The target is cystathionine beta-synthase from Alphaproteobacteria.

Target sequence: MRRHREKIDGFIAAVGSGGTLAGVALALRARNKDIKIALADPEGAALYSYYTSGELKSSGSSITEGIGQGRITANIADLEVDMAYQIPDSEALPYIFDLAEHEGMCLGGSSGINIAGAVRMAREMGPGHTIITVLADYGNRYQSKLFNPEFLRSKSLPTPAWLKHGQDIDITAVMEAEES

Starting nanobody, numbered sequentially along the chain: QVQLVESGGGSVQAGGSLRLSCVASGDTFSTFTIGWFRQAPGKEREGVAALKVSDGTTYYADSVKGRFTVSLDNAKNTVYLQMNSLKPEDTALYYCAAQVSRIRRDPLGPDYNYWGQGTQVTVSA

Predicted complex (target, then binder):
Amino acid sequence: MRRHREKIDGFIAAVGSGGTLAGVALALRARNKDIKIALADPEGAALYSYYTSGELKSSGSSITEGIGQGRITANIADLEVDMAYQIPDSEALPYIFDLAEHEGMCLGGSSGINIAGAVRMAREMGPGHTIITVLADYGNRYQSKLFNPEFLRSKSLPTPAWLKHGQDIDITAVMEAEES
Amino acid sequence: QVQLVESGGGSVQAGGSLRLSCVASGDTFSTFTIGWFRQAPGKEREGVAALKVSDGTTYYADSVKGRFTVSLDNAKNTVYLQMNSLKPEDTALYYCAAQVSRIRRDPLGPDYNYWGQGTQVTVSA
């Protein structure tokens, strides 16, 4: 059976400064009033509670950086979303490690949150939908945490077997070698 | 915790008017969407009107447009449903509901977080 749809059905992203989710939502909604816009929020951050209950509540428990705000900025003050997902690090990290190992993609923690959120959104919307997300960060700036097995184990987070103790990982070099 | 109390129901002849009140408790009232729903015997509950408190935006079902008006009294945390030109088919149990979420939802759809007990409106021919 062939797909007959040529349009984007959904967009999901985490919020760092707020401009990406709000700006993309505005542009997509101008073209398609039925598009589904979703928030992917790291567990422990406050925006999930703001969107689902109206209250900003945070615990500060995620290892992801640059996303998961604890306050409402002007960029997101008027933004409504159609769905919101709270994503634990344990759900997000395997996507990052799988893509590094099998696809040669060097991605940061925000990309893992976005991918995990997109998977949840796809499951909720059902088959036959096209969902877009943002892969904004590279993993090389996260080597003290994201690619550090002692740090990951100290947080009881998924730690891939190929990740060695104290090893500096040049994900960019690995990706270039695999793409040739 | 959000609580909603409806009042103002009663009996009226066709062509008459009633005003329902919905008093909401809660510190975050300014972020609520308040919806009015009705359920006639043997029928599914349906959304008739709604008001987004933050900007005053209103929504109406086609069956009540031009006859019903929602309005807001922020000082009293109260939303009113003014019902004019009432018809016998408006007879129903009327509910106030609050949506505290900022997830976009059909304002006349059933996905509301809190519900009142209902107030009866009876319109005789």

Everything said here about structure and binding comes from computational prediction rather than measurement.

The first mutation is R104N, in the nanobody's CDR3. Arg104 forms a salt bridge with the target's Asp82, shares a backbone hydrogen bond with Val81, and lies against Glu80 and the like-charged Arg29. The variant is predicted to be a worse binder than the baseline, which for now is the starting design. It cannot be placed reliably on the target, probably because a short, neutral asparagine is no substitute for arginine beside two carboxylates.

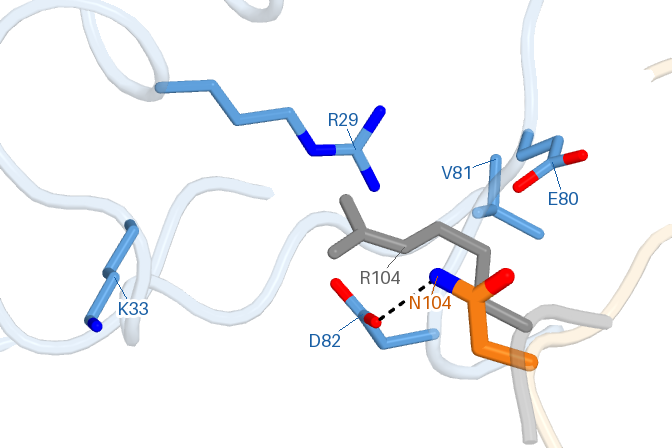
R104N near the target's Arg29, Glu80, Val81 and Asp82, with the old side chain gray, the new one orange and target residues blue. Here and below, any dashes link polar atoms that lie close in one sampled model; the text follows the consensus of the predictions, so the two can differ.

T31R changes a CDR1 threonine that has no consistent contact with the target. Predicted binding stays about where it was, so the baseline keeps threonine. The longer arginine only grazes the target's Tyr50, apparently too lightly to matter.

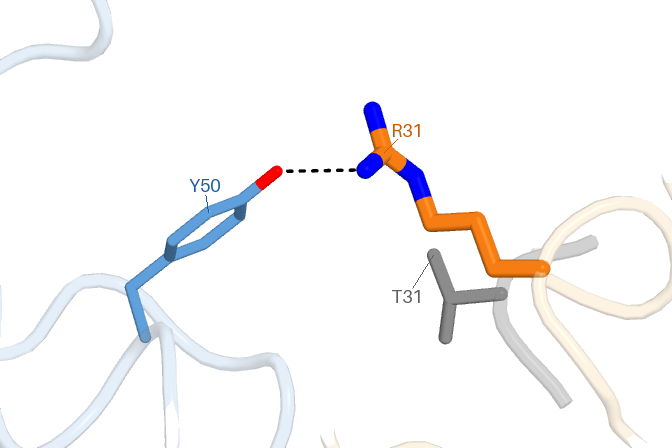
T31R with the target's Tyr50.

R104L again replaces the arginine that pairs with the target's Asp82. For this variant, we'd expect weaker binding than the baseline's. No dependable binding mode emerges. Leucine offers hydrocarbon surface but no charge, likely a poor trade at such a polar site.

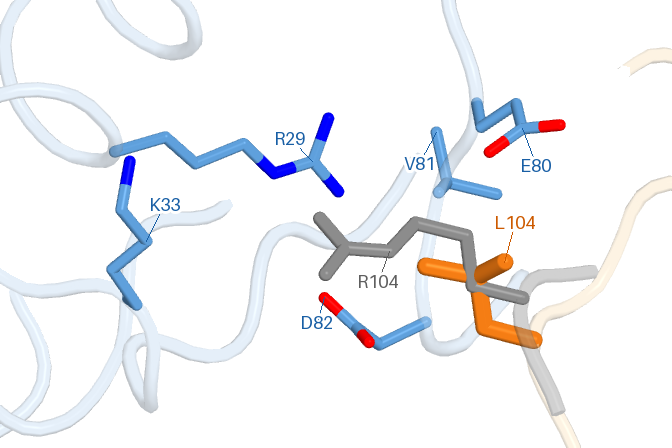
R104L near the target's Arg29, Glu80, Val81 and Asp82.

R104Q puts glutamine in the same spot, beside the target's Glu80 and Asp82. With it in place, predicted binding is weaker than for the baseline, and the pose is uncertain. Glutamine is longer than asparagine and can donate hydrogen bonds, yet that is not enough. Together, the three substitutions suggest that the positive charge, perhaps with arginine's reach, is worth more than relief from any repulsion by the target's Arg29. Arg104 stays.

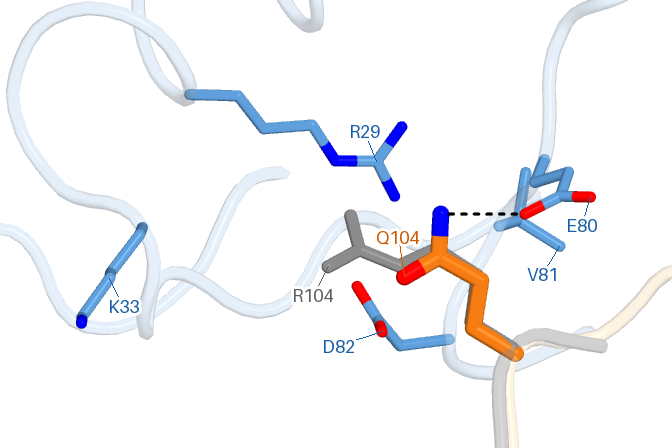
R104Q near the target's Arg29, Glu80, Val81 and Asp82.

The S101P variant alters a CDR3 serine that hydrogen-bonds to the backbone of the target's Tyr51 and rests against Thr52. It is predicted to be the weaker binder and has no well-defined placement. Proline lacks both a hydroxyl and a backbone NH, and its ring may force the loop into an unsuitable shape.

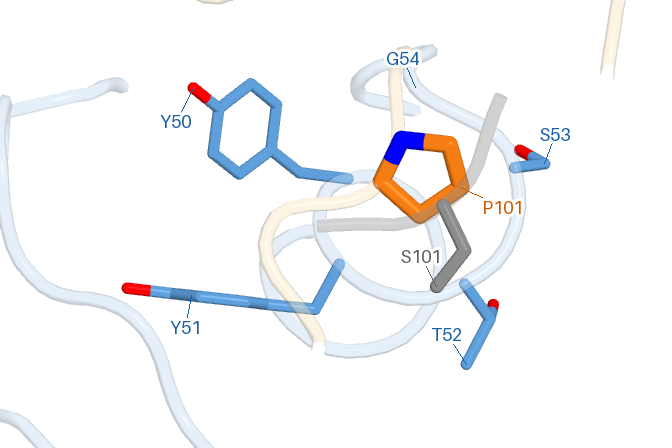
S101P beside the target's Tyr50 through Gly54.

S101L exchanges that serine, next to the target's Tyr51 and Thr52, for a larger hydrophobic residue. This variant is modelled as a worse binder than the baseline. It does not settle into a clear pose, possibly because leucine needs more room than the site allows.

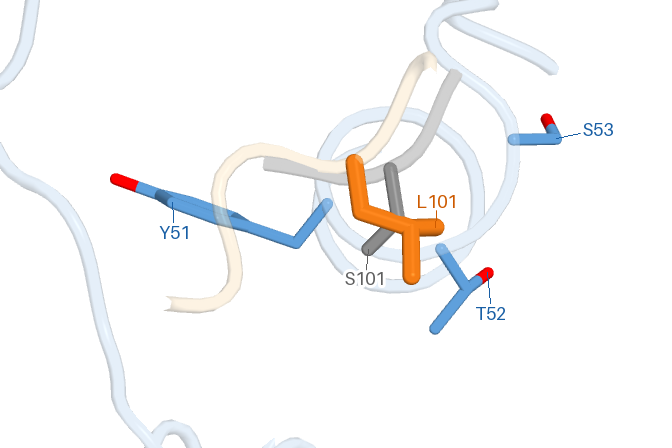
S101L beside the target's Tyr51, Thr52 and Ser53.

S101A simply removes the hydroxyl from the serine that bonds to the target's Tyr51. Here, predicted binding holds about level, and the baseline is unchanged. Ala101 just brushes the target's Glu80, and the interface rearranges. The nanobody's Arg102 loses its backbone bond to Tyr51 and Ile103 leaves Asp82, while Val100 meets Gly54 and Asn113 bonds to the backbone of Thr52. These gains may offset the losses, and the hydroxyl seems dispensable.

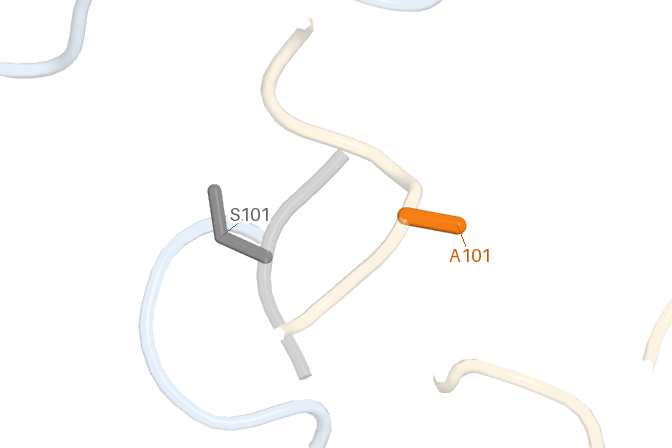
S101A, with the old binder laid onto the new pose and no target residue close enough to draw.

I103D replaces a CDR3 isoleucine that sits against the target's Tyr51, Asp82 and Met83 and shares a backbone hydrogen bond with Tyr51. We'd expect this variant to bind more weakly than the baseline, so it is dropped. Its position on the target is unresolved. Aspartate gives up hydrophobic contact and would bring a negative charge close to Asp82, and either could account for the loss.

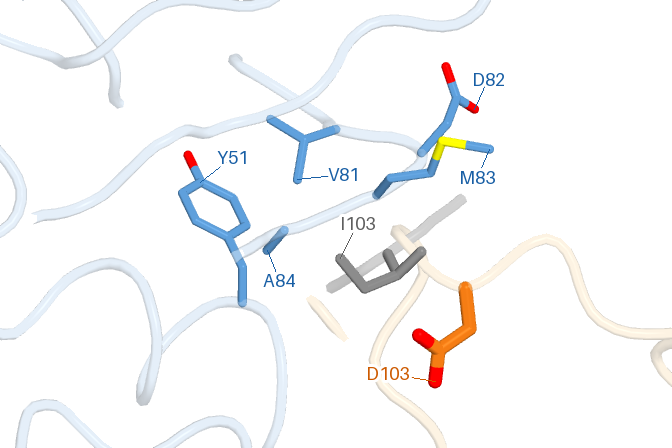
I103D among the target's Tyr51 and Val81 through Ala84.

S101T adds a methyl group to the serine facing the target's Tyr51 and Thr52. With threonine in place, computed binding is about the same as for the baseline, which retains serine. Thr101 preserves both the hydrogen bond and the contact with Thr52. Across the four substitutions, a small side chain on an unconstrained backbone appears to be what suits this position.

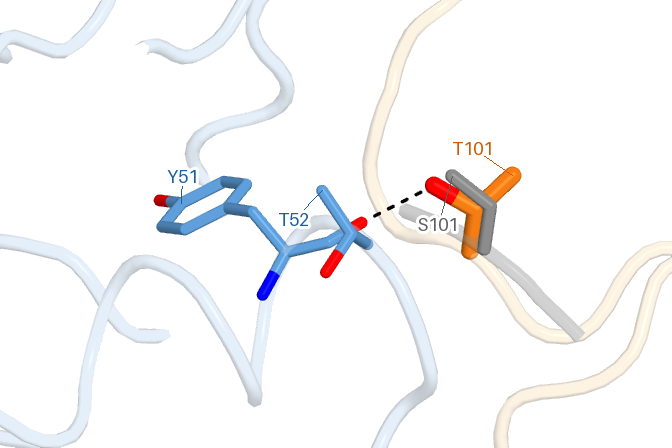
S101T beside the target's Tyr51 and Thr52.

The R102Y variant changes a CDR3 arginine that lies along the target's Tyr50 and Tyr51 and hydrogen-bonds to the backbones of Tyr51 and Ala77. It is predicted to bind less well than the baseline and is set aside. No trustworthy pose is found. A rigid ring presumably cannot both follow the two tyrosines and reach Ala77 as the flexible arginine does.

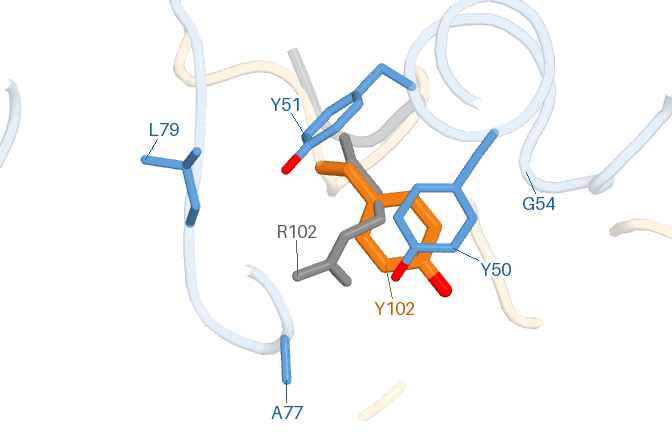
R102Y near the target's Tyr50, Tyr51, Ala77 and Leu79.

K52Q, in CDR2, neutralizes the lysine that forms a salt bridge with the target's Glu80. The variant is a worse predicted binder than the baseline, so lysine stays. Its placement is unreliable, suggesting that this charge pair helps hold the nanobody in position from outside CDR3.

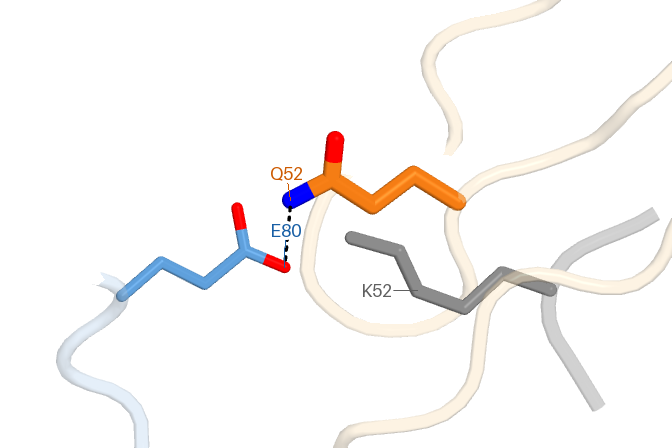
K52Q with the target's Glu80.

I34M swaps a CDR1 isoleucine that makes no lasting contact with the target. Modelled binding remains about where it was, and the mutation is not kept. Methionine also stays clear of the target, as fits a conservative change away from the interface.

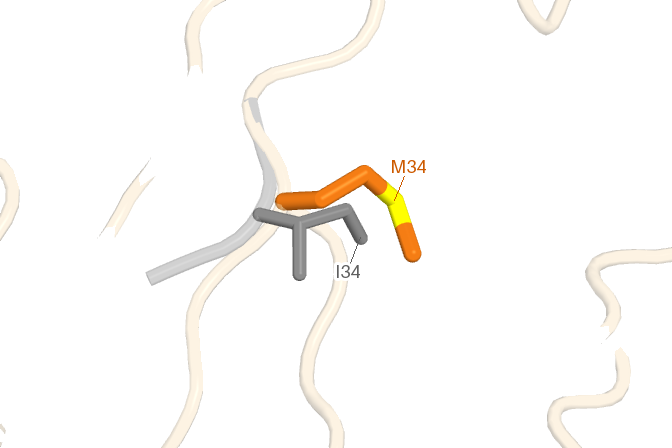
I34M, with no target residue close enough to draw.

I103L reshapes the side chain that touches the target's Tyr51, Asp82 and Met83. We'd expect binding on par with the baseline's, and isoleucine remains. Leu103 keeps the backbone bond and the contacts with Tyr51 and Met83, but trades Asp82 for Val81. The nanobody's Arg104 gains a salt bridge to Glu80 and Arg105 bonds to the backbone of Asp82, without evident benefit. Similar size and hydrophobicity seem to give a similar result.

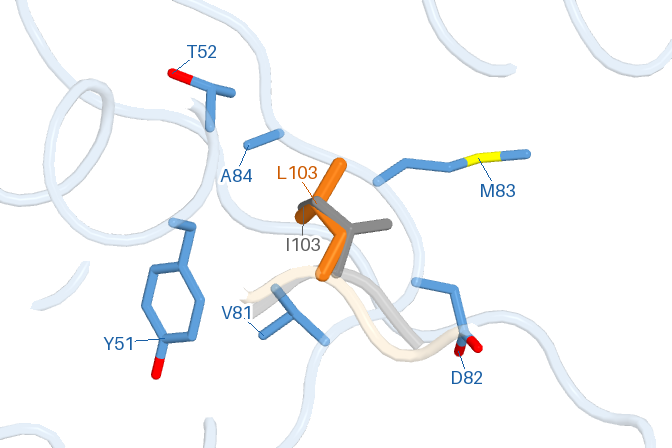
I103L among the target's Tyr51, Thr52 and Val81 through Ala84.

I103Y puts an aromatic ring at that position, where isoleucine meets the target's Tyr51, Asp82 and Met83. With tyrosine in place, predicted binding is stronger than for the baseline, and this variant becomes the new baseline. Tyr103 spreads across Tyr51, Thr52 and the stretch from Val81 to Ala84. The nanobody's Arg102 gains a salt bridge to Asp78 and contact with Glu80, while Arg104 pairs with Glu80. In exchange, the hydrogen bonds from nanobody residues 101 to 103 to the Tyr51 backbone disappear, as does Arg102's contact with Tyr50. The likely explanation is that the ring fills the space between the target's helix and strand better than isoleucine or leucine, helped by the shifted charge pairing.

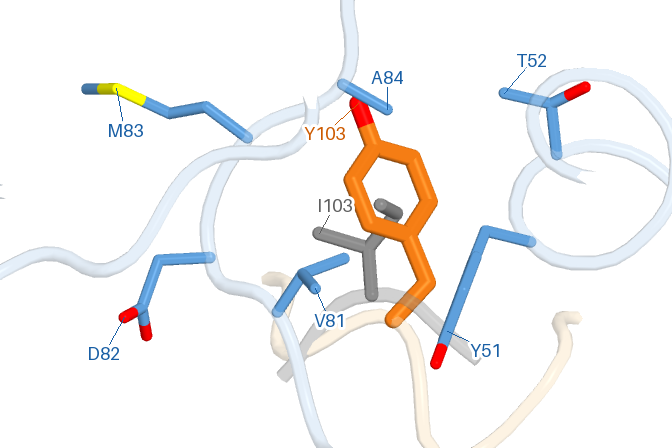
I103Y among the target's Tyr51, Thr52 and Val81 through Ala84.

The R105Y variant, built on the Tyr103 baseline, replaces a CDR3 arginine that only skims the target's Asp82. It is predicted to be by far the weaker binder and is discarded. No convincing pose remains. So light a contact does not explain so large a loss, though the arginine may support the loop's shape or its attraction to this acidic surface.

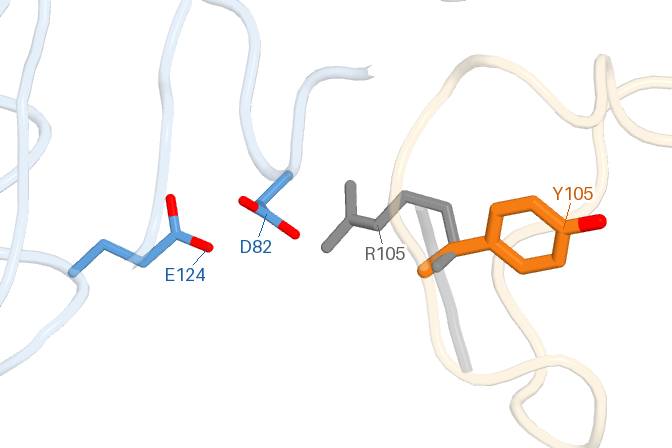
R105Y near the target's Asp82 and Glu124, with the variant laid onto the earlier design's pose.

T31R now returns on the Tyr103 baseline, where the nanobody's Thr31 still has no regular contact with the target. The variant is predicted to be a better binder than the baseline and is carried forward. Arg31 lies against the target's Tyr50 and hydrogen-bonds to the backbone of Gly54, while the nanobody's Arg104 regains contact with Arg29. The same mutation made no clear difference earlier, so Tyr103 has probably adjusted the pose enough for this arginine to engage.

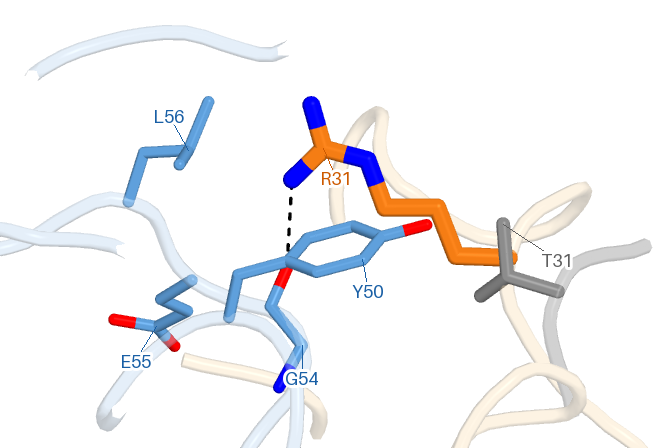
T31R near the target's Tyr50, Gly54, Glu55 and Leu56.

V100P changes a CDR3 valine resting on the target's Tyr51 and Ser53. Predicted binding gets better, and proline joins Arg31 and Tyr103 in the baseline. Pro100 keeps both contacts and adds Gly54, and the nanobody's Tyr114 gains a hydrogen bond to Glu55. The compact ring probably fits the end of the target's helix and may steady the loop. The contrast with S101P shows how closely proline's value depends on position.

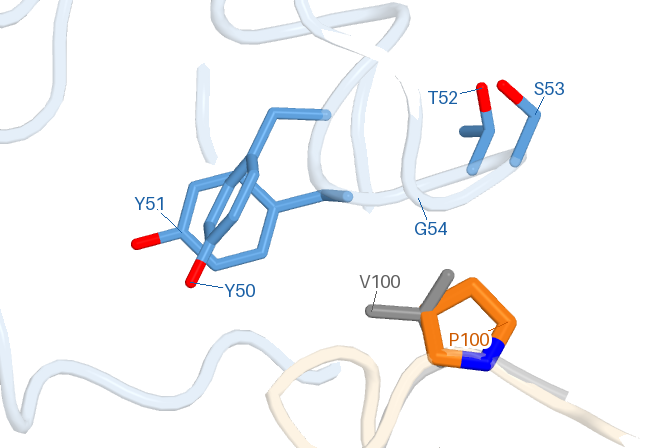
V100P beside the target's Tyr50 through Gly54.

P100S replaces that proline, which sits against the target's Tyr51, Ser53 and Gly54, with a small polar residue. For this variant, we'd expect far weaker binding than the baseline's, so proline stays. Ser100 makes only glancing contact with the target's Tyr50, Tyr51 and Gly54, and the nanobody's Arg102 no longer rests against Glu80. Serine has less nonpolar surface and more backbone freedom than either valine or proline, and both differences may contribute.

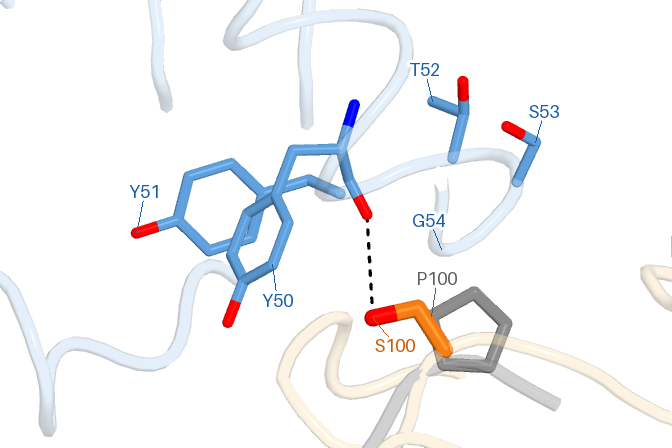
P100S beside the target's Tyr50 through Gly54.

The best design overall is T31R+V100P+I103Y. It is predicted to bind far better than the starting nanobody, although its modelled interface is only moderately certain.

Final sequence: QVQLVESGGGSVQAGGSLRLSCVASGDTFSRFTIGWFRQAPGKEREGVAALKVSDGTTYYADSVKGRFTVSLDNAKNTVYLQMNSLKPEDTALYYCAAQPSRYRRDPLGPDYNYWGQGTQVTVSA

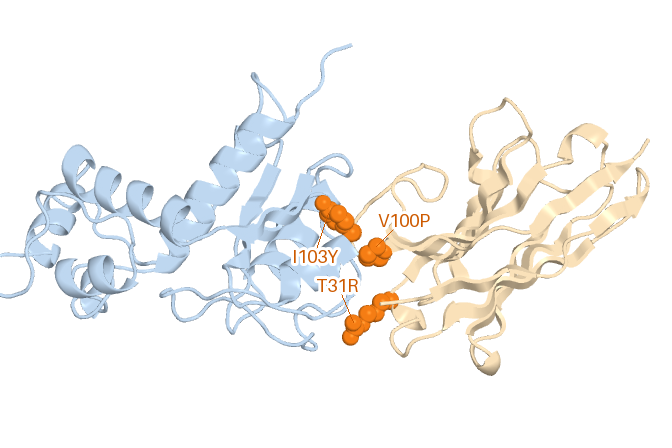
The whole final complex, with the target pale blue, the nanobody pale orange and the side chains that differ from the start as orange spheres.

The predictions favor a binder that spans two neighboring stretches of this target, Tyr50 to Glu55 and Ala77 to Ala84, with CDR3 carrying most of the interface. The acidic Asp78, Glu80 and Asp82 call for positive partners, so the nanobody's Lys52, Arg102 and Arg104 are best retained, along with Arg105, whose role is less clear. Position 103 does best with a tyrosine bridging the two stretches. Position 100 favors proline against the end of the helix, and once Tyr103 is present, arginine at 31 adds a hold on the target's Tyr50 and Gly54. Position 101 tolerates serine, alanine or threonine. The changes predicted to cost binding, and so to be avoided, are neutral replacements for the basic residues, aspartate at 103, leucine or proline at 101, and serine at 100.